Student: The target is an Rv3235 family protein from Bifidobacterium pullorum: MNSDGGHEIARGVVSDDGIIHIELSKDPVSYHIVRCLADGITSEQSRSLAISSCWLVCMCTDVIRGRQTTARLQRRVTGECLQRLETLAQLMQDHVRSHRGPEDRLRFLPVVPHKLIGMFVSATTLELSAYLTIGRTQRWANLVLRRIGGRWMCTVADIG

The starting nanobody is: EVQLLESGGGLVQPGGSLRLSCAASGRTSGAAFWAWFRQAPGKERELVSEILAGLDMYYADSVKGRFTISRDNSKNTLYLQMNSLKPEDTAVYYCNAVTMQLFSFSDYWGQGTLVTVSS

This is the structural model for those sequences.
């Protein structure tokens, strides 16, 4: 194309932008998800996965910190991912018991999500990064969701 | 907040059909997933079906092929179409929504609607 090449390039990029409202908060979570490689994924499906990913990252973070058990994750994460989260939670619990210090207080601070950035690398795989804070600590978490047995399951949760 | 109200329960013969409705009001835009649970007399509440906002439907093995979950966004209503009903489907059916809340998550439940399947 001509000088309108930017218009044609824009038509090649399919992405979804939006917000997720958090009850009792004035600060919504923003999301940006690219779908260029995912024929058949709709904008509504992308939004649904953003919402569920936001829930997942917060729940996984709280499991590792000992604020939640893994019971609510059983249908949303794979068995291997669940075992990894349980292991990390146990290691964190053991560390806190052995090395009492200022970090003990961080487990009482809530996780606060702010932004989700993701990309469908195929129609069955979503890779997503979440920006969150715990008090004044900034963290990026990484999730991989795959469609398995007719459901989207989290196969990797790397909370850092 | 989210408020949920179920309807459509009743008495039906084995092999019959019912359609349950769950009208939702309040701020539903942040709901992560929607579900139907049921509780039979003397049993624990169990998941029947779950929908991730327009993407995936999960069904318990005991209802797969007979029940269909759906959601109508324009009416803000969750449905459960129950076909080929059996006496073991007798239970109080509850609508559930899970939302993001500041510092936590909220489970919202309706009051339940009774389904009785008997000859």
């Amino acid at each position: 194309m001509n000088s309108d090449g930017g218009h044609e390039i824009a038509r090649g990029v399919v992405s979804d932008d939006g917000i997720i409202h958090i009850e009792l908060s004035k600060d919504p979570v923003s999301y940006h998800i690219v779908r260029c490689l995912a024929d058949g994924i709709t904008s509504e499906q992308s939004r649904s996965l953003a919402i569920s990913s936001c829930w997942l990252v917060c729940m996984c973070t709280d499991v590792i910190r000992g604020r939640q058990t893994t019971a609510r994750l059983q249908r949303r994460v794979t068995g291997e991912c669940l075992q990894r989260l349980e292991t990390l939670a146990q290691l964190m619990q053991d560390h806190v018991r052995s090395h009492r210090g200022p970090e003990d207080r961080l487990r009482f601070l809530p996780v606060v999500p702010h932004k989700l950035i993701g990309m469908f690398v195929s129609a069955t795989t979503l890779e997503l990064s979440a920006y969150l804070t715990i008090g004044r600590t900034q963290r990026w978490a990484n999730l991989v969701l795959r469609r398995i047995g007719g459901r989207w399951m989290c196969t990797v949760a790397d909370i850092g | 907040e989210v408020q949920l109200l179920e309807s459509g329960g009743g008495l039906v013969q084995p092999g019959g059909s019912l359609r349950l409705s769950c009208a939702a009001s309040g701020r539903t835009s942040g709901a992560a997933f929607w579900a139907w649970f049921r509780q039979a007399p003397g049993k624990e509440r169990e998941l029947v079906s779950e929908i991730l906002a327009g993407l995936d439907m999960y069904y318990a093995d005991s209802v797969k092929g007979r029940f269909t979950i759906s959601r109508d966004n324009s009416k803000n209503t969750l449905y459960l179409q129950m076909n080929s009903l059996k006496p073991e489907d007798t239970a109080v059916y509850y609508c559930n929504a899970v939302t993001m809340q500041l510092f936590s998550f909220s489970d919202y439940w309706g009051q339940g609607t009774l389904v009785t399947v008997s000859s």

All structures and binding changes here are predicted, not measured.

With each chain numbered sequentially, what happens to binding when the nanobody takes Leu52Arg, Leu55Met and Asp107Thr?

Tutor: It likely drops sharply. Originally, Leu52 rests against the target's Ser52, Leu55 against its Gln45, Ser48 and Leu49, and Asp107 forms a salt bridge with its Arg72. The variant has no reliable pose, so the loss of that charge pair is only one possible cause.

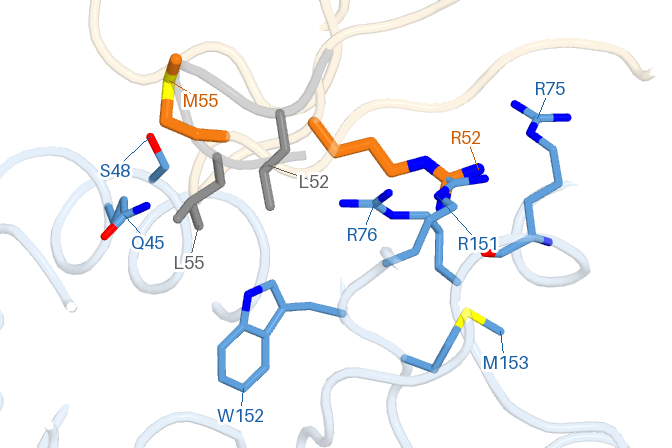
Leu52Arg and Leu55Met are overlaid on the earlier pose, with old side chains gray, new ones orange and target residues, including Gln45, Ser48 and Arg76, blue. The close-ups each come from a single predicted structure, whose polar contacts are dashed; the text follows the consensus of the predictions, so the two can differ.

Student: Which way does binding move with Ala31Pro, Glu50Lys and Asp56Asn?

Tutor: Downward, in the prediction. Ala31 only grazes the target, but Glu50 and Asp56 pair with its Arg75 and Arg147. The new contacts are uncertain, though reversing one charge and removing another probably suits these arginines poorly.

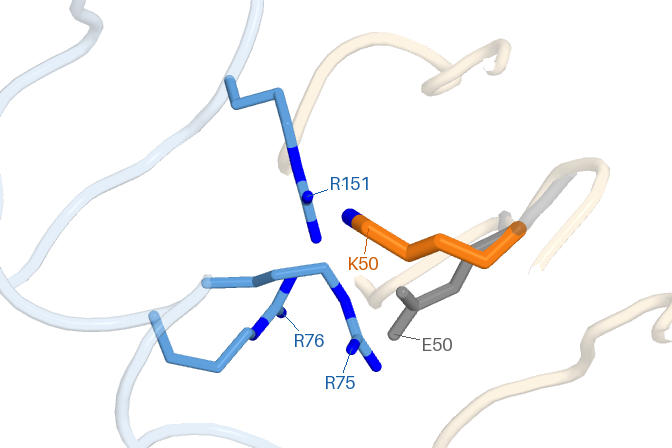
Glu50Lys is overlaid on the earlier pose near target Arg75, Arg76 and Arg151.

Student: Is Asp56Gln with Gln101Tyr favourable?

Tutor: No, it is predicted to be unfavourable. Besides its salt bridge, Asp56 touches target Arg151 and hydrogen-bonds to the backbone of target Trp152, while Gln101 lies against target Glu23 and Leu24. With no dependable new pose, either replacement could be responsible.

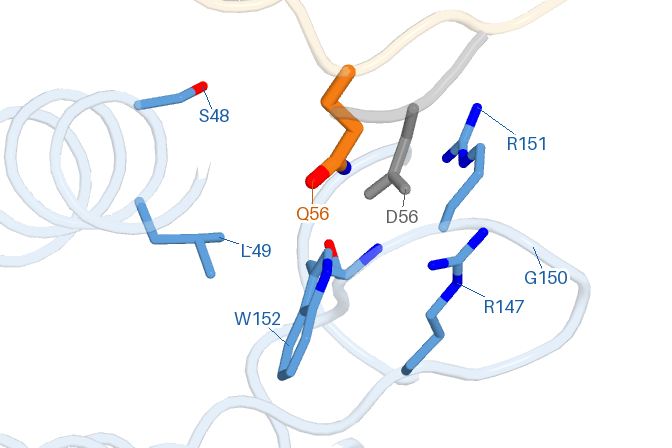
Asp56Gln is shown with target Arg147, Arg151 and Trp152.

Student: Summarise the effect of Phe33Asn, Glu50Leu and Ser106Gly.

Tutor: Greatly reduced predicted binding. The trial removes a ring lying against target Trp55 and Arg76, an acid paired with target Arg75, and a serine hydrogen-bonded to target Glu23. How the new residues sit is unresolved.

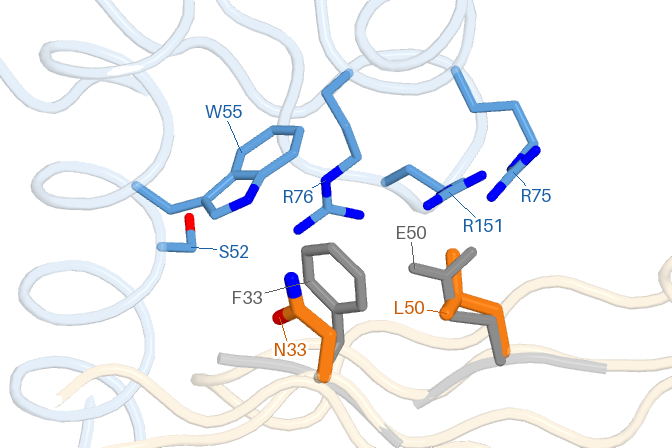
Glu50Leu and Phe33Asn are overlaid on the earlier pose near target Trp55, Arg75 and Arg76.

Student: What happens with Asp56Thr alone?

Tutor: Binding likely goes down. The pose is uncertain, but this trial isolates Asp56. Neutral threonine cannot keep the salt bridge to target Arg147, which suggests the charge matters.

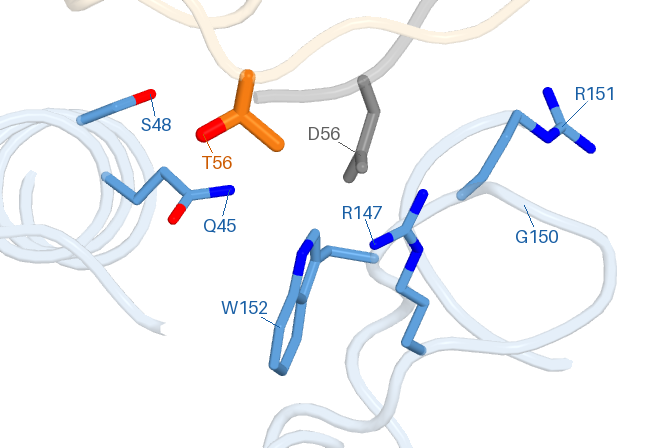
Asp56Thr is shown with target Arg147, Arg151 and Trp152.

Student: In which direction do Ala53Arg, Asp56Leu and Gln101His take binding?

Tutor: Steeply downward, as modelled, with no trustworthy pose. The acid at 56 disappears again. Ala53 also sits against target Ser48, hydrogen-bonding through its own backbone, and a long arginine may fit badly there.

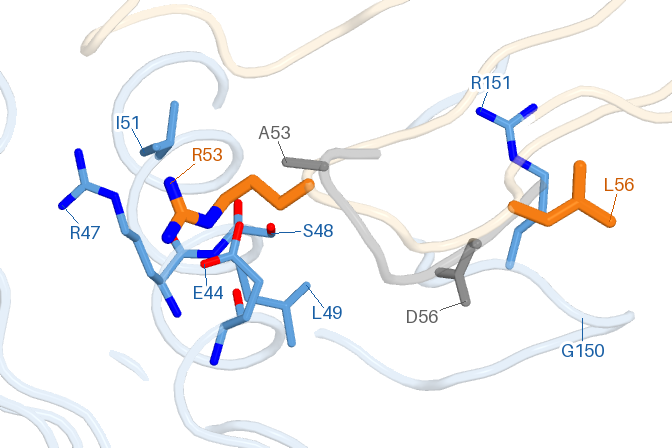
Asp56Leu and Ala53Arg are overlaid on the earlier pose near target Arg47, Ser48 and Arg151.

Student: Are Val98Glu and Leu102Tyr favourable together?

Tutor: Yes, the prediction is strongly favourable, and this becomes the working design. In CDR3, Val98 hardly reaches target Trp55, whereas Glu98 forms salt bridges with target Arg72 and Arg76. Tyr102 keeps leucine's backbone hydrogen bond to target Glu23 and its contacts with Leu24 and Ser25, and the larger side chain also reaches target Pro110 and Val112. Both replacements plausibly help, but their shares cannot be separated.

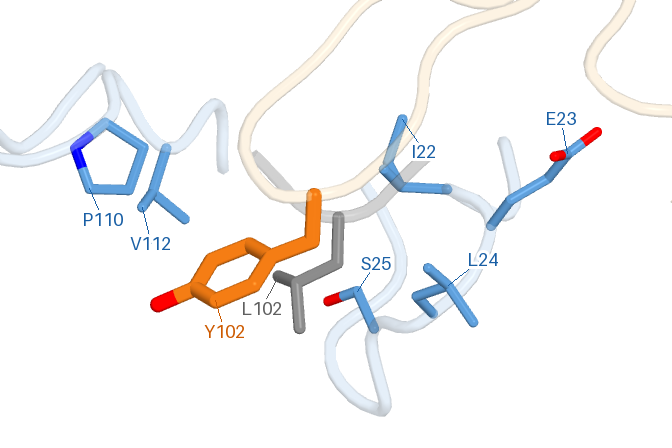
Leu102Tyr is shown with target Glu23, Pro110 and Val112.

Student: Sum up Phe33Gly, Leu55Ile and Thr99Ser on that working design.

Tutor: Much weaker binding is expected. Phe33 covers target Ser52, Trp55 and Arg76, Leu55 meets target Gln45, and Thr99 hydrogen-bonds to target Glu23. Deleting the ring is the most drastic change, but no clear pose emerges to confirm it as the cause.

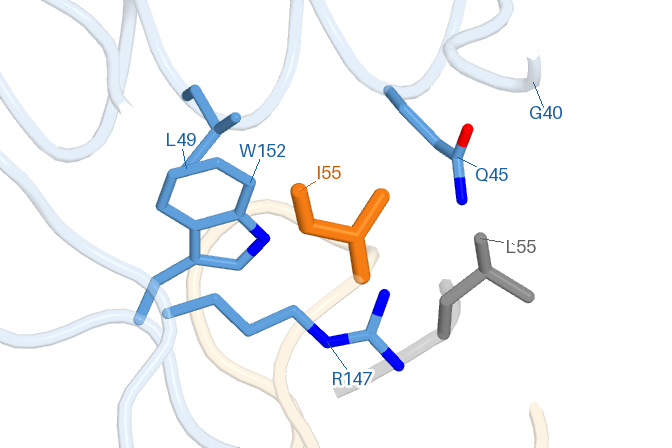
Leu55Ile is overlaid on the earlier pose near target Gln45 and Leu49.

Student: What do Leu52Phe and Phe105Val do to binding?

Tutor: It likely falls a long way. Leu52 only brushes target Ser48, and Phe52 gains contact with target Ser52. However, Phe105 spans the target's Trp55, Cys58, Met59 and Gln68, while valine keeps just Trp55 and Met59, probably leaving this largely hydrophobic patch underfilled.

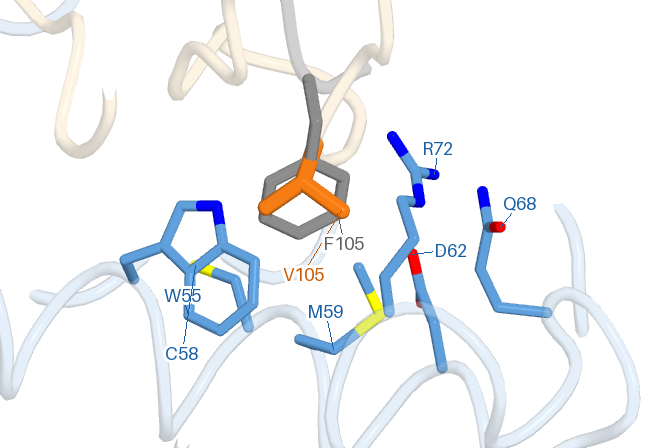
Phe105Val is shown with target Trp55, Cys58, Met59 and Gln68.

Student: Which way does Leu52Phe move binding by itself?

Tutor: Downward, by prediction. The ring reaches target Ser52, Trp55 and Arg76, but binder Phe33 loses target Ser52 and binder Glu98 loses its bridge to Arg76. The added packing may come at its neighbours' expense. The milder drop also suggests that Phe105Val does harm of its own in the previous trial.

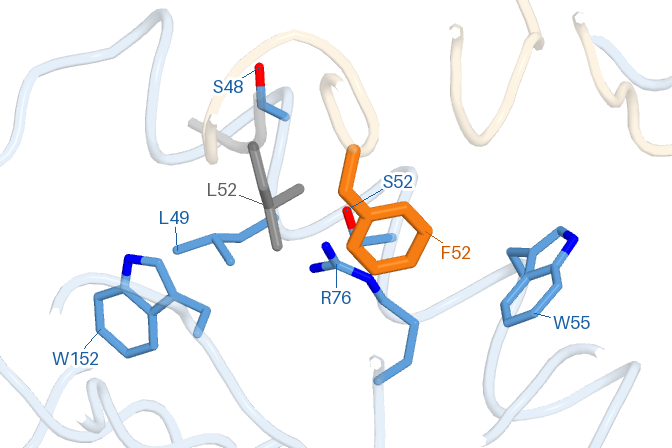
Leu52Phe is shown with target Ser52, Trp55 and Arg76.

Student: Is the combination of Gly30Ser, Glu50Tyr and Glu98Ser favourable?

Tutor: No, it is computed to be very unfavourable. Gly30 has little contact, but Glu50 pairs with target Arg75 and Arg76, and Glu98 with target Arg72 and Arg76. The variant cannot be placed reliably, plausibly because both acids facing that cluster are gone.

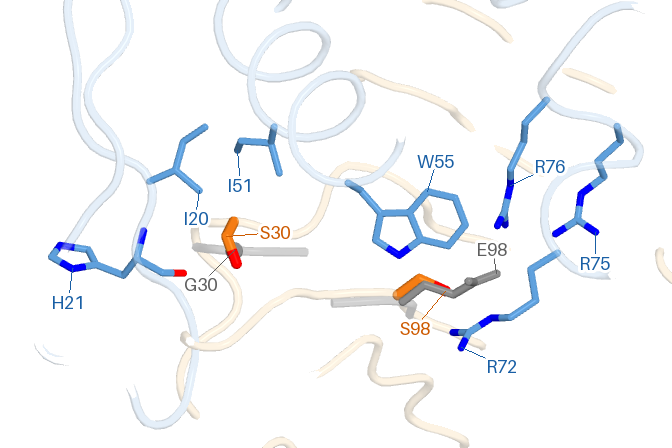
Glu98Ser and Gly30Ser are overlaid on the earlier pose near target His21, Arg72 and Arg76.

Student: Summarise Ala32Ile, Asp56Leu and Glu98Pro.

Tutor: Sharply reduced binding in the model. Ala32 touches target Trp55, and both acids form salt bridges that their replacements cannot. Proline may also distort CDR3, though the new arrangement is undetermined.

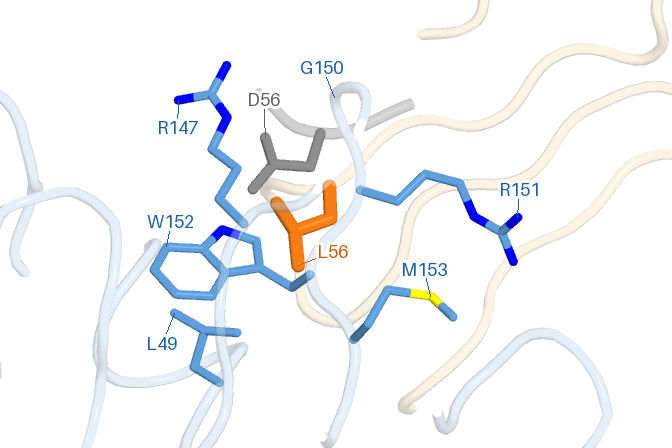
Asp56Leu is overlaid on the earlier pose near target Arg147, Arg151 and Trp152.

Student: What happens with Phe33Arg, Asp56Trp and Met100Tyr?

Tutor: Binding likely drops heavily. Met100 nestles against target Ile22, Cys54 and Trp55, where a rigid tyrosine may not fit. The other replacements add a positive charge and remove a negative one near target arginines. Without a credible pose, these remain inferences.

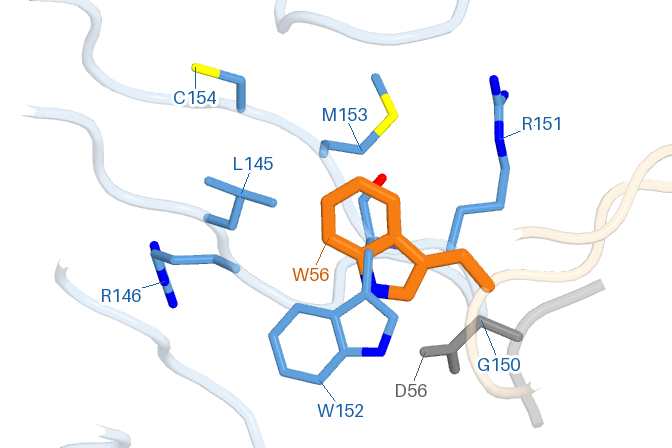
Asp56Trp is overlaid on the earlier pose near target Arg151 and Trp152.

Student: Give the direction of any change for Phe103Gly.

Tutor: Upward: predicted binding improves, and Gly103 joins the working design. Phe103 leans on target Pro110, whereas glycine makes a backbone hydrogen bond to target Arg67. Its flexibility may let the loop settle in a way that outweighs losing the ring.

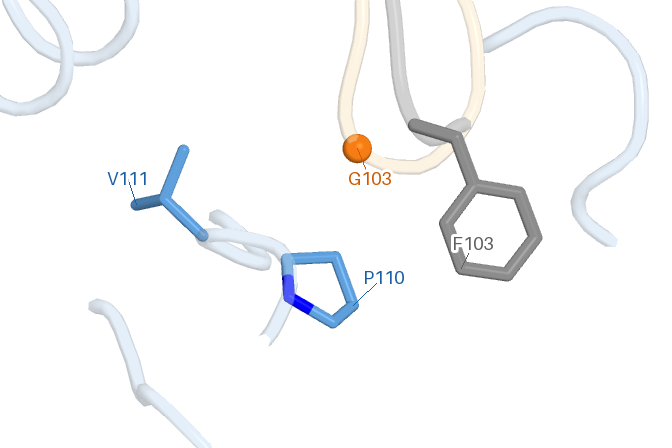
Phe103Gly is shown with target Pro110 and Val111.

Student: Is Leu52Phe with Met57Thr favourable?

Tutor: No, the prediction is unfavourable. Leu52 now touches target Arg151, and Phe52 instead meets target Leu49, Ser52 and Trp152. Met57 has no steady contact, and Thr57 only skims target Gly150. The cost may lie elsewhere, as binder Phe33 loses target Ser52 and binder Phe105 loses target Gln68.

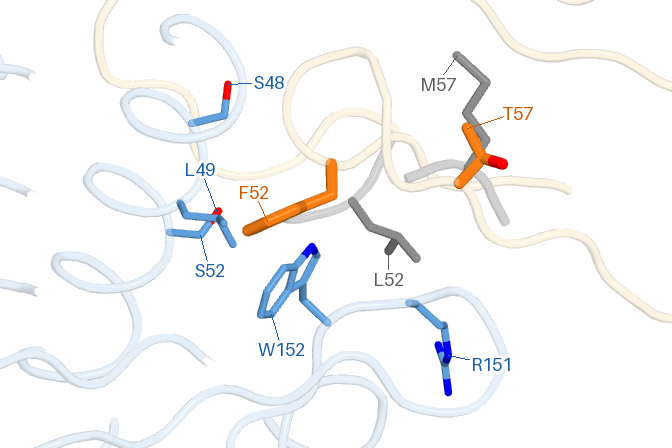
Leu52Phe and Met57Thr are shown with target Leu49, Ser52 and Trp152.

Student: Sum up Ala32Val, Leu52Phe and Gly54Glu.

Tutor: Enhanced predicted binding, so all three enter the working design. Val32 keeps alanine's contact with target Trp55 and adds Ile51. Phe52 trades target Arg151 for Ser52, Trp55 and Arg76. Where Gly54 offers a backbone hydrogen bond to target Ser48, Glu54 lies against target Ile51 and forms a salt bridge with Arg47. Since Leu52Phe loses ground alone in an earlier design, its partners may supply the gain or help the ring fit.

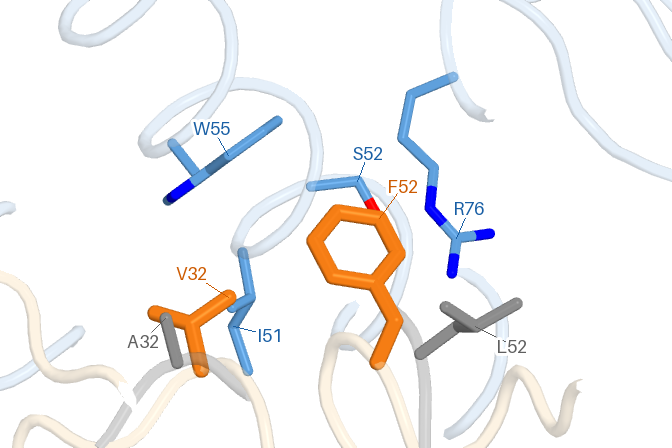
Leu52Phe and Ala32Val are shown near target Ile51, Ser52, Trp55 and Arg76, with the old binder overlaid on the new pose.

Student: What happens to binding with Gly30Asp and Phe52Lys?

Tutor: It likely goes far down. Asp30 makes fuller contact with target His21 than glycine does, but Lys52 gives up the ring's packing and sits close to target Arg151. Lost packing and repulsion between like charges are plausible causes, although lysine is not tested alone.

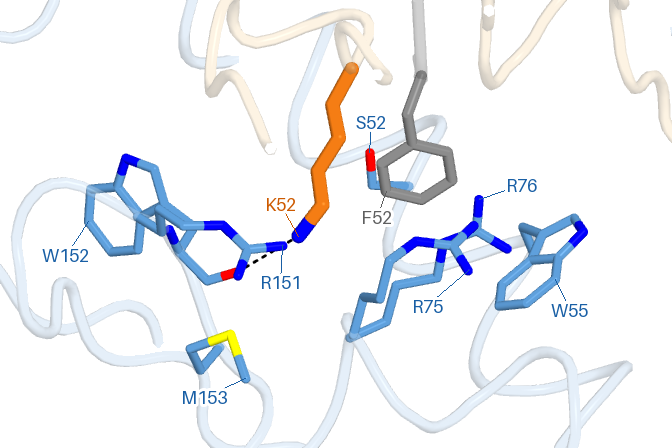
Phe52Lys is shown with target Trp55, Arg76 and Arg151.

Student: Which way does Tyr102Asp move binding?

Tutor: Sharply downward, as predicted. Tyr102 lies against target Ser25, Pro110 and Val112 and pairs backbone to backbone with target Glu23. Aspartate keeps only a faint touch on Pro110. A short, charged side chain seems unable to cover this patch or hold the backbone in place.

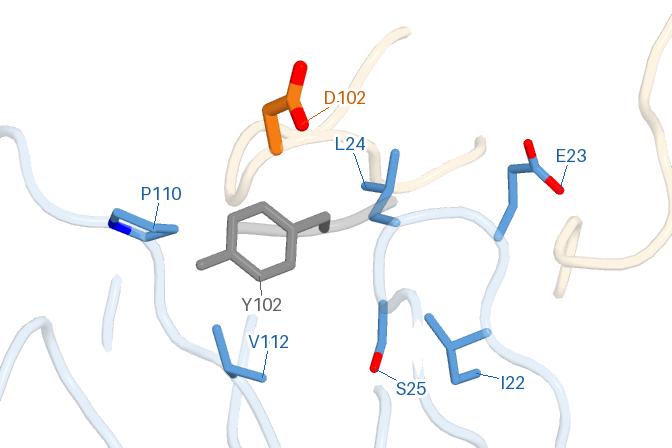
Tyr102Asp is shown with target Glu23, Ser25, Pro110 and Val112.

Student: Which design is best overall?

Tutor: The working design with Ala32Val, Leu52Phe, Gly54Glu, Val98Glu, Leu102Tyr and Phe103Gly. Its interface is confidently modelled, and it is predicted to bind far better than the start: EVQLLESGGGLVQPGGSLRLSCAASGRTSGAVFWAWFRQAPGKERELVSEIFAELDMYYADSVKGRFTISRDNSKNTLYLQMNSLKPEDTAVYYCNAETMQYGSFSDYWGQGTLVTVSS

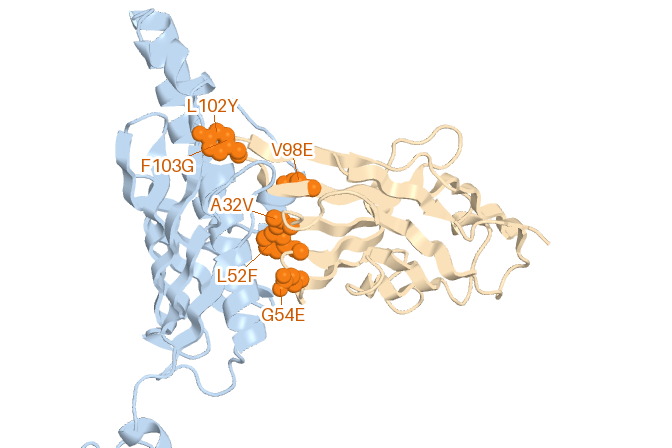
The final complex is shown with the target pale blue, the binder pale orange and side chains that differ from the start as orange spheres.

Student: What does this target want from a binder?

Tutor: The predictions favour acids facing its arginines. In the final design, binder Glu50, Asp56, Glu98 and Asp107 engage the cluster of target Arg72, Arg75 and Arg76, with Asp56 having switched from Arg147 to Arg76. Binder Glu54 pairs with target Arg47.

They also favour hydrophobic cover around the target's helical Trp55, supplied by binder Val32, Phe33, Phe52, Met100 and Phe105, although Phe52 is part of a gain only alongside Val32 and Glu54. In CDR3, the backbones of Met100 and Tyr102 hydrogen-bond to target Glu23, the tyrosine reaches target Pro110 and Val112, and glycine is preferred to phenylalanine at binder position 103.

The predictions argue against removing the acid at binder position 56, shrinking the ring at 105 or putting aspartate at 102. Less directly, the combined replacements warn against losing Phe33 or the other acids, and against bringing positive charges near the target's arginines.